Side-chain changes in a minibinder against a Rhizobium DUF982 protein

The target is a DUF982 domain-containing protein from Rhizobium: MSKRRWEAPVLVICKRTGRMLMVSTTEEALNTLLNAWPVCTGKAFLRALQVCNDVEAGLRTPNEARDSFIAAAREADIPIKIAMTDSLSASELHVTAEDVTQPPLRSP

The starting binder has 80 residues: SEEAEEKIQRAYRDANLEYLKGLREVYKVKSKKERKKLRKKVEKKLKKDQKKVIDKIIKIRGIKDPEEVKKYREEQYKNI

The predicted pose of the binder on its target:
Amino acid sequence: MSKRRWEAPVLVICKRTGRMLMVSTTEEALNTLLNAWPVCTGKAFLRALQVCNDVEAGLRTPNEARDSFIAAAREADIPIKIAMTDSLSASELHVTAEDVTQPPLRSP
Amino acid sequence: SEEAEEKIQRAYRDANLEYLKGLREVYKVKSKKERKKLRKKVEKKLKKDQKKVIDKIIKIRGIKDPEEVKKYREEQYKNI
Repeated sequence: MSKRRWEAPVLVICKRTGRMLMVSTTEEALNTLLNAWPVCTGKAFLRALQVCNDVEAGLRTPNEARDSFIAAAREADIPIKIAMTDSLSASELHVTAEDVTQPPLRSP
Repeated sequence: SEEAEEKIQRAYRDANLEYLKGLREVYKVKSKKERKKLRKKVEKKLKKDQKKVIDKIIKIRGIKDPEEVKKYREEQYKNI
């Protein structure tokens, strides 16, 4: 259901091996939280489960799932890298005033 | 040992999946007041299920000394 790719992936880094897991969809995030997370409790962890679940049910946006997943990773002290496709990486992506105020929803 | 860790991870995963199913039922209830009540019940059930997982871990890992069991429970209950 929620197989829509996020605007920018979240790279999860294993401290032990340095290997990266690219998380690009809400389904991938939910599977990672359920099957590969170092903790099974925590406020941000449970929030991320809630939000990802809501996105899978069509009740929230994929960007909300991405933000909650980032918060869960920070709570668990998991190193992450965020690919910059927004204002922080303006050199690679042109950002206009229209994008800041009300960017149009992406259409299939 | 690897089988034991896999069983433990699966037990937590099952509790979390039941929690997510419960949350989806909460969203089907139209009354805001009743959703709040049902959500509290779903969250209480998660905590109860997490305690059952802790007891399952005690069995899987073969912790039998009553004092070790008590200490392990107390430590784990701080994390849920």

The site combines a helical surface, bearing both leucines and polar residues, with a loop around target Cys40. The binder's first helix supplies most contacts, from Tyr12 at the loop to Tyr27 at target Asp54. All structures and binding outcomes here are computed, not measured. Each design modifies the running best, initially the starting binder.

Arg13Ile/Leu23Phe scores far below the start. Originally, binder Arg13 grazes target Leu34 and Asn35, and binder Leu23 rests against target Gln50. The variant has no reliable modelled placement, so contacts cannot explain the loss.

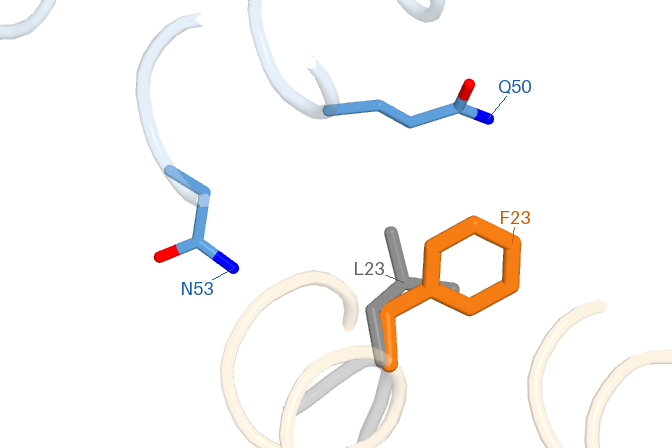
Leu23Phe overlaid on the earlier pose, with the old side chain gray, the new one orange, and target Gln50 and Asn53 blue. In every panel, a dashed line is a polar contact in that particular model; the text goes by what most predictions agree on, which may be fewer bonds.

For Tyr12Trp/Arg24Tyr, the predicted effect is negative. Binder Tyr12 normally lies against target Cys40, while binder Arg24 hydrogen-bonds to target Asn53. The new rings may fit these places poorly, but their positions are uncertain.

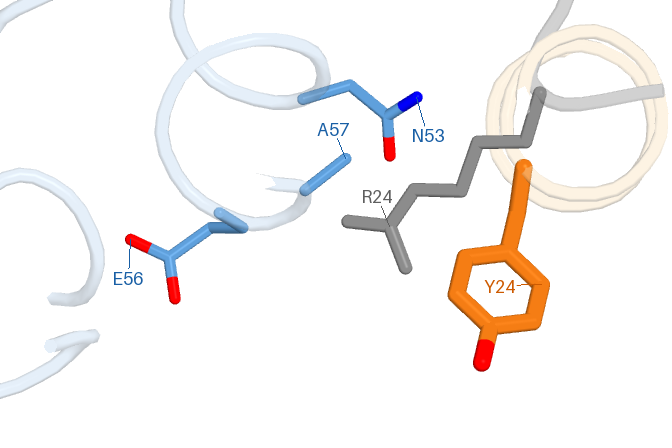
Arg24Tyr beside target Asn53, Glu56 and Ala57.

Leu20Trp/Gln50Ile also scores below the running best. Binder Leu20 sits among target Leu30, Leu49 and Asn53, and binder Gln50, on the second helix, skims target Cys40 and Thr41. Tryptophan may crowd the leucine's space, although no dependable pose confirms this.

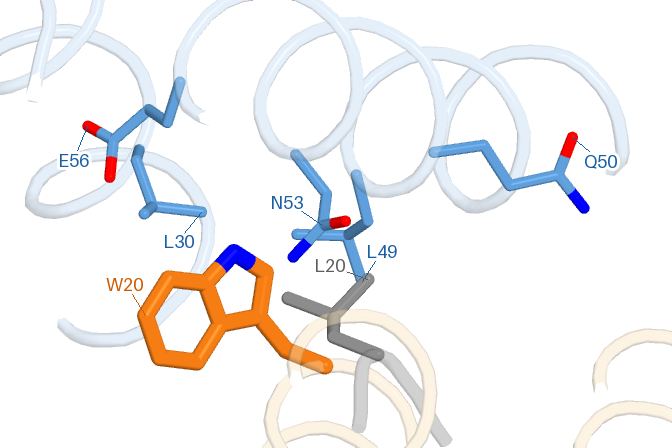
Leu20Trp among target Leu30, Leu49 and Asn53.

Ala11Leu/Tyr12Gln scores about level with the running best and is not kept. Binder position 11 makes no lasting contact either way, and glutamine at 12 preserves the packing against target Cys40, suggesting that this contact does not require a ring.

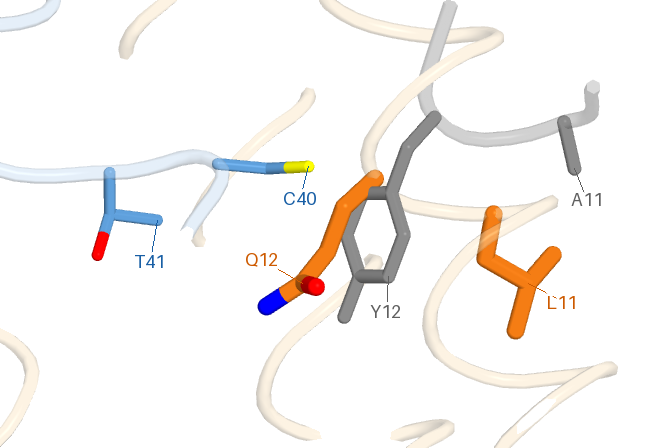
Ala11Leu/Tyr12Gln with target Cys40 and Thr41.

The predicted effect of Tyr12Phe is neutral. Phenylalanine touches target Thr41 as well as Cys40, and binder Tyr27 and Asn79 gain hydrogen bonds to the backbones of target Asp54 and Gly42, respectively. These additions bring no clear benefit, and tyrosine stays.

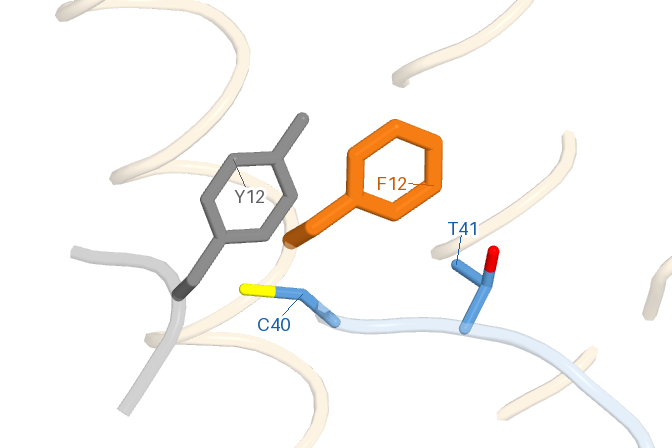
Tyr12Phe beside target Cys40 and Thr41.

Tyr19Val/Gln50Asn has a strongly negative predicted effect. Valine cannot reproduce the hydrogen bond from binder Tyr19 to target Gln50, and asparagine shortens a side chain that only just reaches the target loop. Either could matter, and the complex is not modelled with confidence.

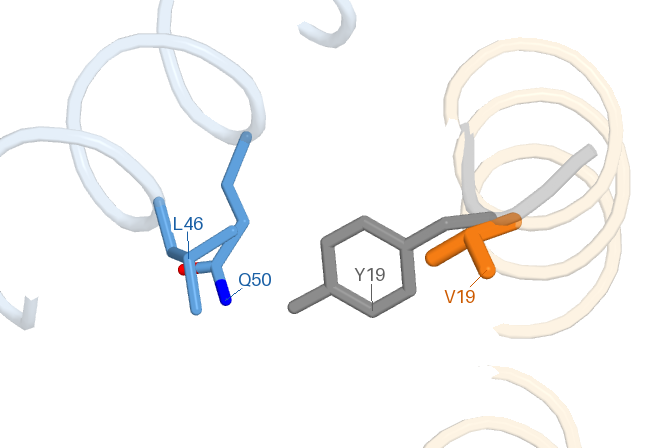
Tyr19Val overlaid on the earlier pose, near target Leu46 and Gln50.

Arg13Met/Arg39Gln scores on a par with the running best and is set aside. Methionine turns a glancing contact with target Leu34 into packing, while binder position 39 stays at the fringe of target Gln50. A backbone hydrogen bond also forms between binder Asn79 and target Gly42.

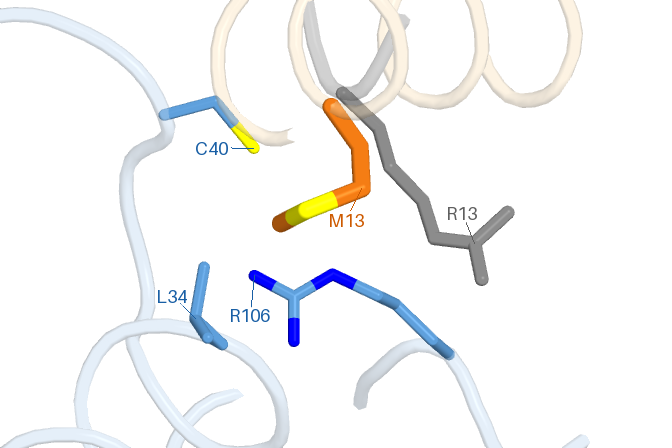
Arg13Met near target Leu34, Cys40 and Arg106, with the old binder overlaid on the new pose.

With Asn16Leu/Leu23Phe, the predicted effect is negative. The original binder residues contact target Leu49 and Gln50, respectively, but their replacements cannot be placed reliably. Both designs containing Phe23 lose ground, which casts suspicion on that ring without isolating it.

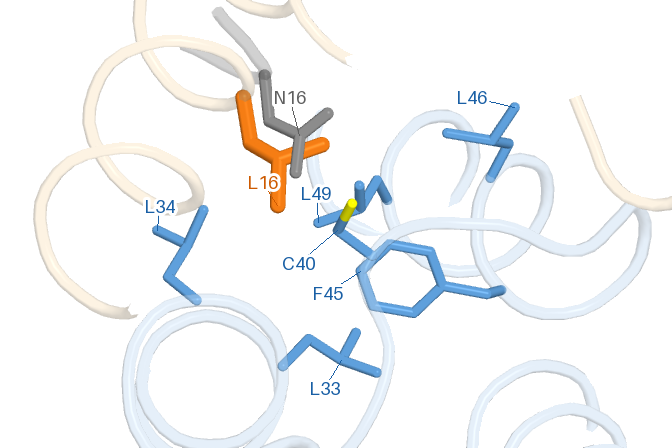
Asn16Leu among target Leu33, Leu34, Phe45 and Leu49.

Arg24Thr/Gln50Phe scores below the running best. Threonine is probably too short to keep the arginine's hydrogen bond to target Asn53, and phenylalanine adds bulk near target Cys40 and Thr41. With the pose uncertain, both explanations are tentative.

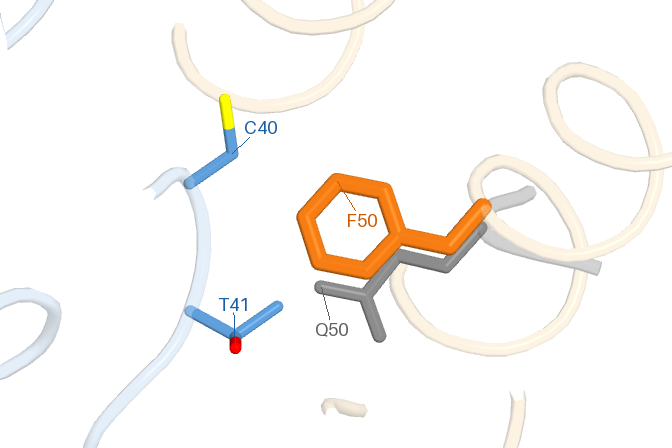
Gln50Phe overlaid on the earlier pose, beside target Cys40 and Thr41.

Arg24Pro/Leu46Ile scores far below the running best. Proline cannot donate the hydrogen bond to target Asn53 and may distort the first helix, while isoleucine reshapes the side chain that meets target Leu46. No trustworthy pose emerges.

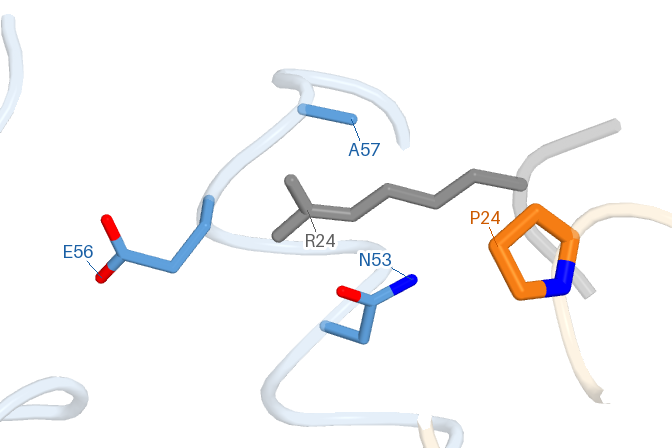
Arg24Pro near target Asn53, Glu56 and Ala57.

For Ala15Met/Asn16Leu, the predicted effect is strongly positive, and this design becomes the running best. Binder Met15 reaches target Cys40, where alanine had no stable contact. Binder Leu16 engages target Leu34, Phe45 and Leu49, where asparagine met only Leu49. The binder shifts, and its Arg24 gains a salt bridge to target Glu56. Better burial of nonpolar surface plausibly explains the gain, though neither change is tested alone. Leu16 fares differently alongside Phe23, so a losing pair need not rule out both its members.

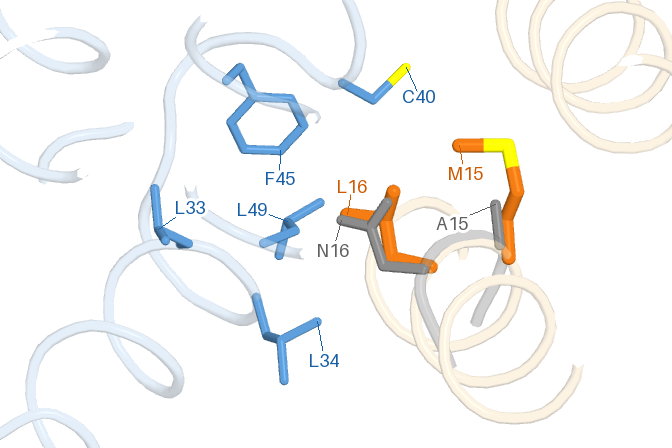
Ala15Met/Asn16Leu with target Leu34, Cys40, Phe45 and Leu49, the old binder overlaid on the new pose.

Leu20Met/Leu46Arg scores below the new running best. Methionine adds contacts with target Leu30 and Leu34, but arginine largely gives up the packing against target Leu46. The pose moves, drawing binder Leu16 off target Leu34 and Leu49, and binder Leu17 off target Leu34. The contacts gained apparently do not compensate.

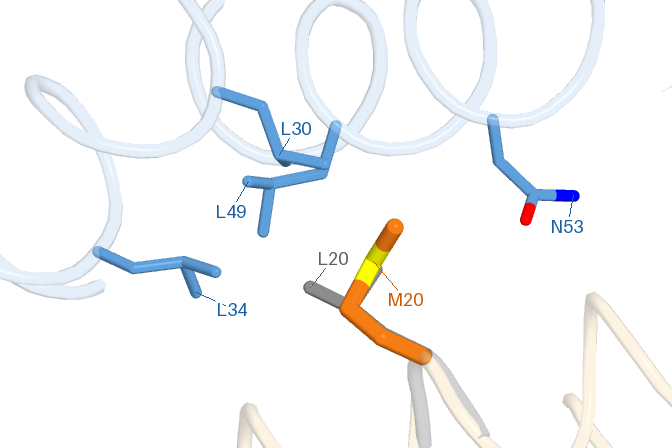
Leu20Met among target Leu30, Leu34, Leu49 and Asn53, with the old binder overlaid on the new pose.

Arg13Ala alone has a large negative predicted effect. Both side chains only brush target Leu34 and Asn35, so the contacts do not explain the drop.

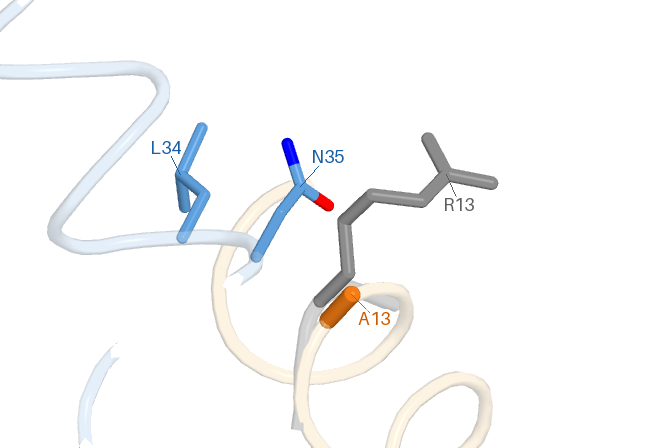
Arg13Ala beside target Leu34 and Asn35.

The predicted effect of Arg39Thr/Arg61Phe is negative. In the running best, binder Arg39 hydrogen-bonds to target Gln50, and threonine loses that contact. Binder Phe61 and Gln76 newly touch target Leu105 and Pro108, respectively, but the lost bond may outweigh this packing on the target's tail.

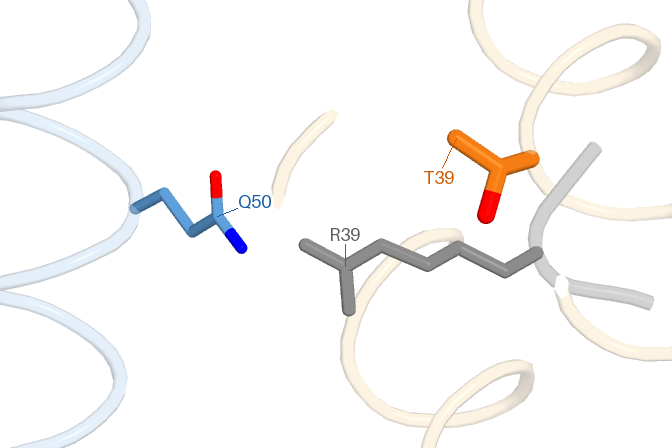
Arg39Thr near target Gln50.

Asp14Glu/Gln76His scores above the running best, and both changes are carried forward. Neither position holds a steady target contact before or after. Glutamate favors helices more than aspartate does and may stabilize the first helix, but the contacts offer no explanation.

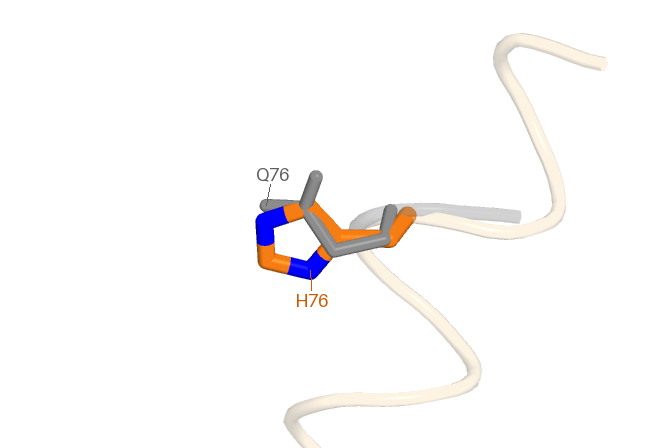
Gln76His, with no target residue close enough to draw.

Tyr27Arg has a positive predicted effect and joins the running best. The tyrosine's hydrogen bond to target Asp54 becomes a salt bridge, while packing against target Ala57 and Leu59 persists. Arginine seems to suit this spot by pairing a charged tip with a nonpolar stem, even though binder Tyr19 loses its packing against target Gln50.

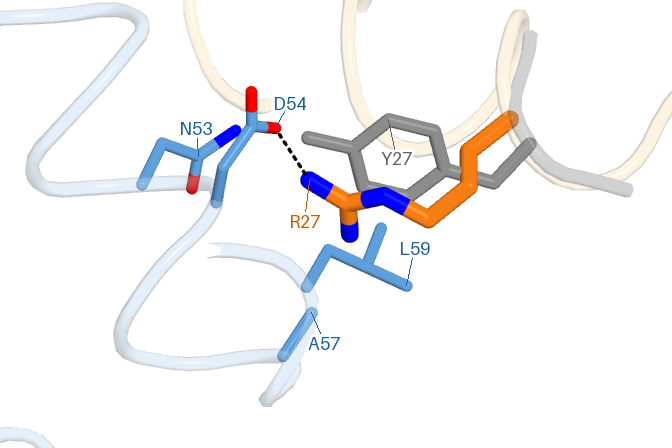
Tyr27Arg with target Asn53, Asp54, Ala57 and Leu59.

Tyr12Trp/Ile54Gln scores far below the running best. By now, binder Tyr12 hydrogen-bonds to the backbone of target Pro38 and lies against target Val39 and Cys40; tryptophan keeps only the Cys40 contact. Binder position 54 loses its light touch on target Thr41, and binder Gln9 and Asn79 lose hydrogen bonds to target Asn35 and Gly42, respectively. The larger ring may disturb the fit along the loop, though neither design containing it tests it alone.

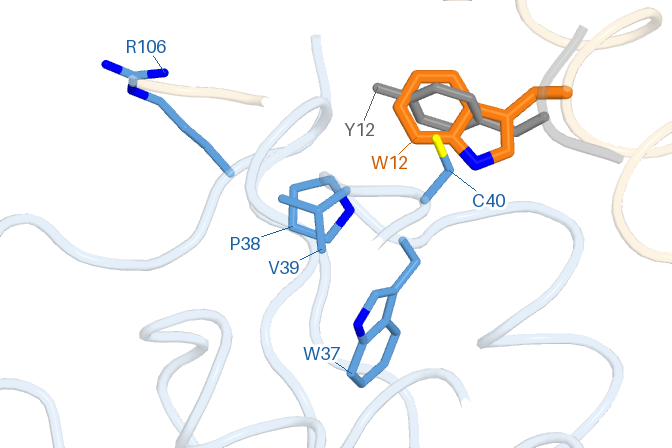
Tyr12Trp beside target Trp37, Pro38, Val39 and Cys40.

The best design overall carries Asp14Glu/Ala15Met/Asn16Leu/Tyr27Arg/Gln76His, scores far above the start and has a confidently predicted interface: SEEAEEKIQRAYREMLLEYLKGLREVRKVKSKKERKKLRKKVEKKLKKDQKKVIDKIIKIRGIKDPEEVKKYREEHYKNI

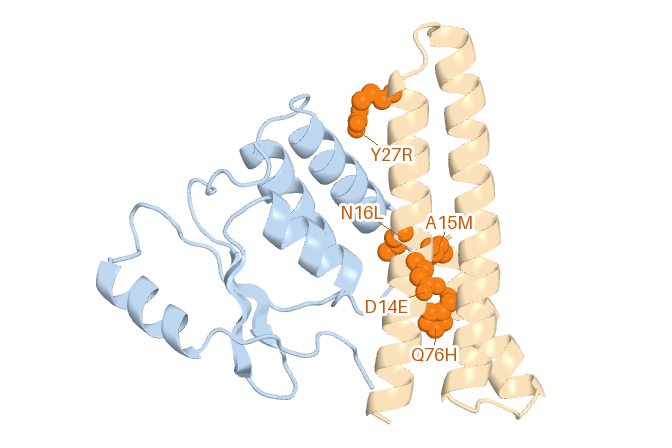
The final complex, with the target pale blue, the binder pale orange and the changed side chains as orange spheres.

Against this target, the predictions favor an aliphatic core on the binder's first helix: Met15 against target Cys40, and leucines at 16, 17 and 20 over the patch formed by target Leu34, Phe45 and Leu49. Binder Leu23 and Leu46 extend the packing to target Gln50 and Leu46. Around this core, they favor polar side chains with reach: binder Arg27 for target Asp54, binder Arg24 for target Asn53, binder Tyr19 and Arg39 for target Gln50, and binder Tyr12 for the loop backbone. Binder Arg13 ends up hydrogen-bonded to target Asn35, although methionine is tolerated there earlier.

The predictions argue most directly against alanine at binder position 13. Less certainly, because the changes come in pairs, they disfavor tryptophan at 12 or 20, phenylalanine at 23, short side chains at 19 or 39, and replacing the binder's Arg24, Leu46 or Gln50.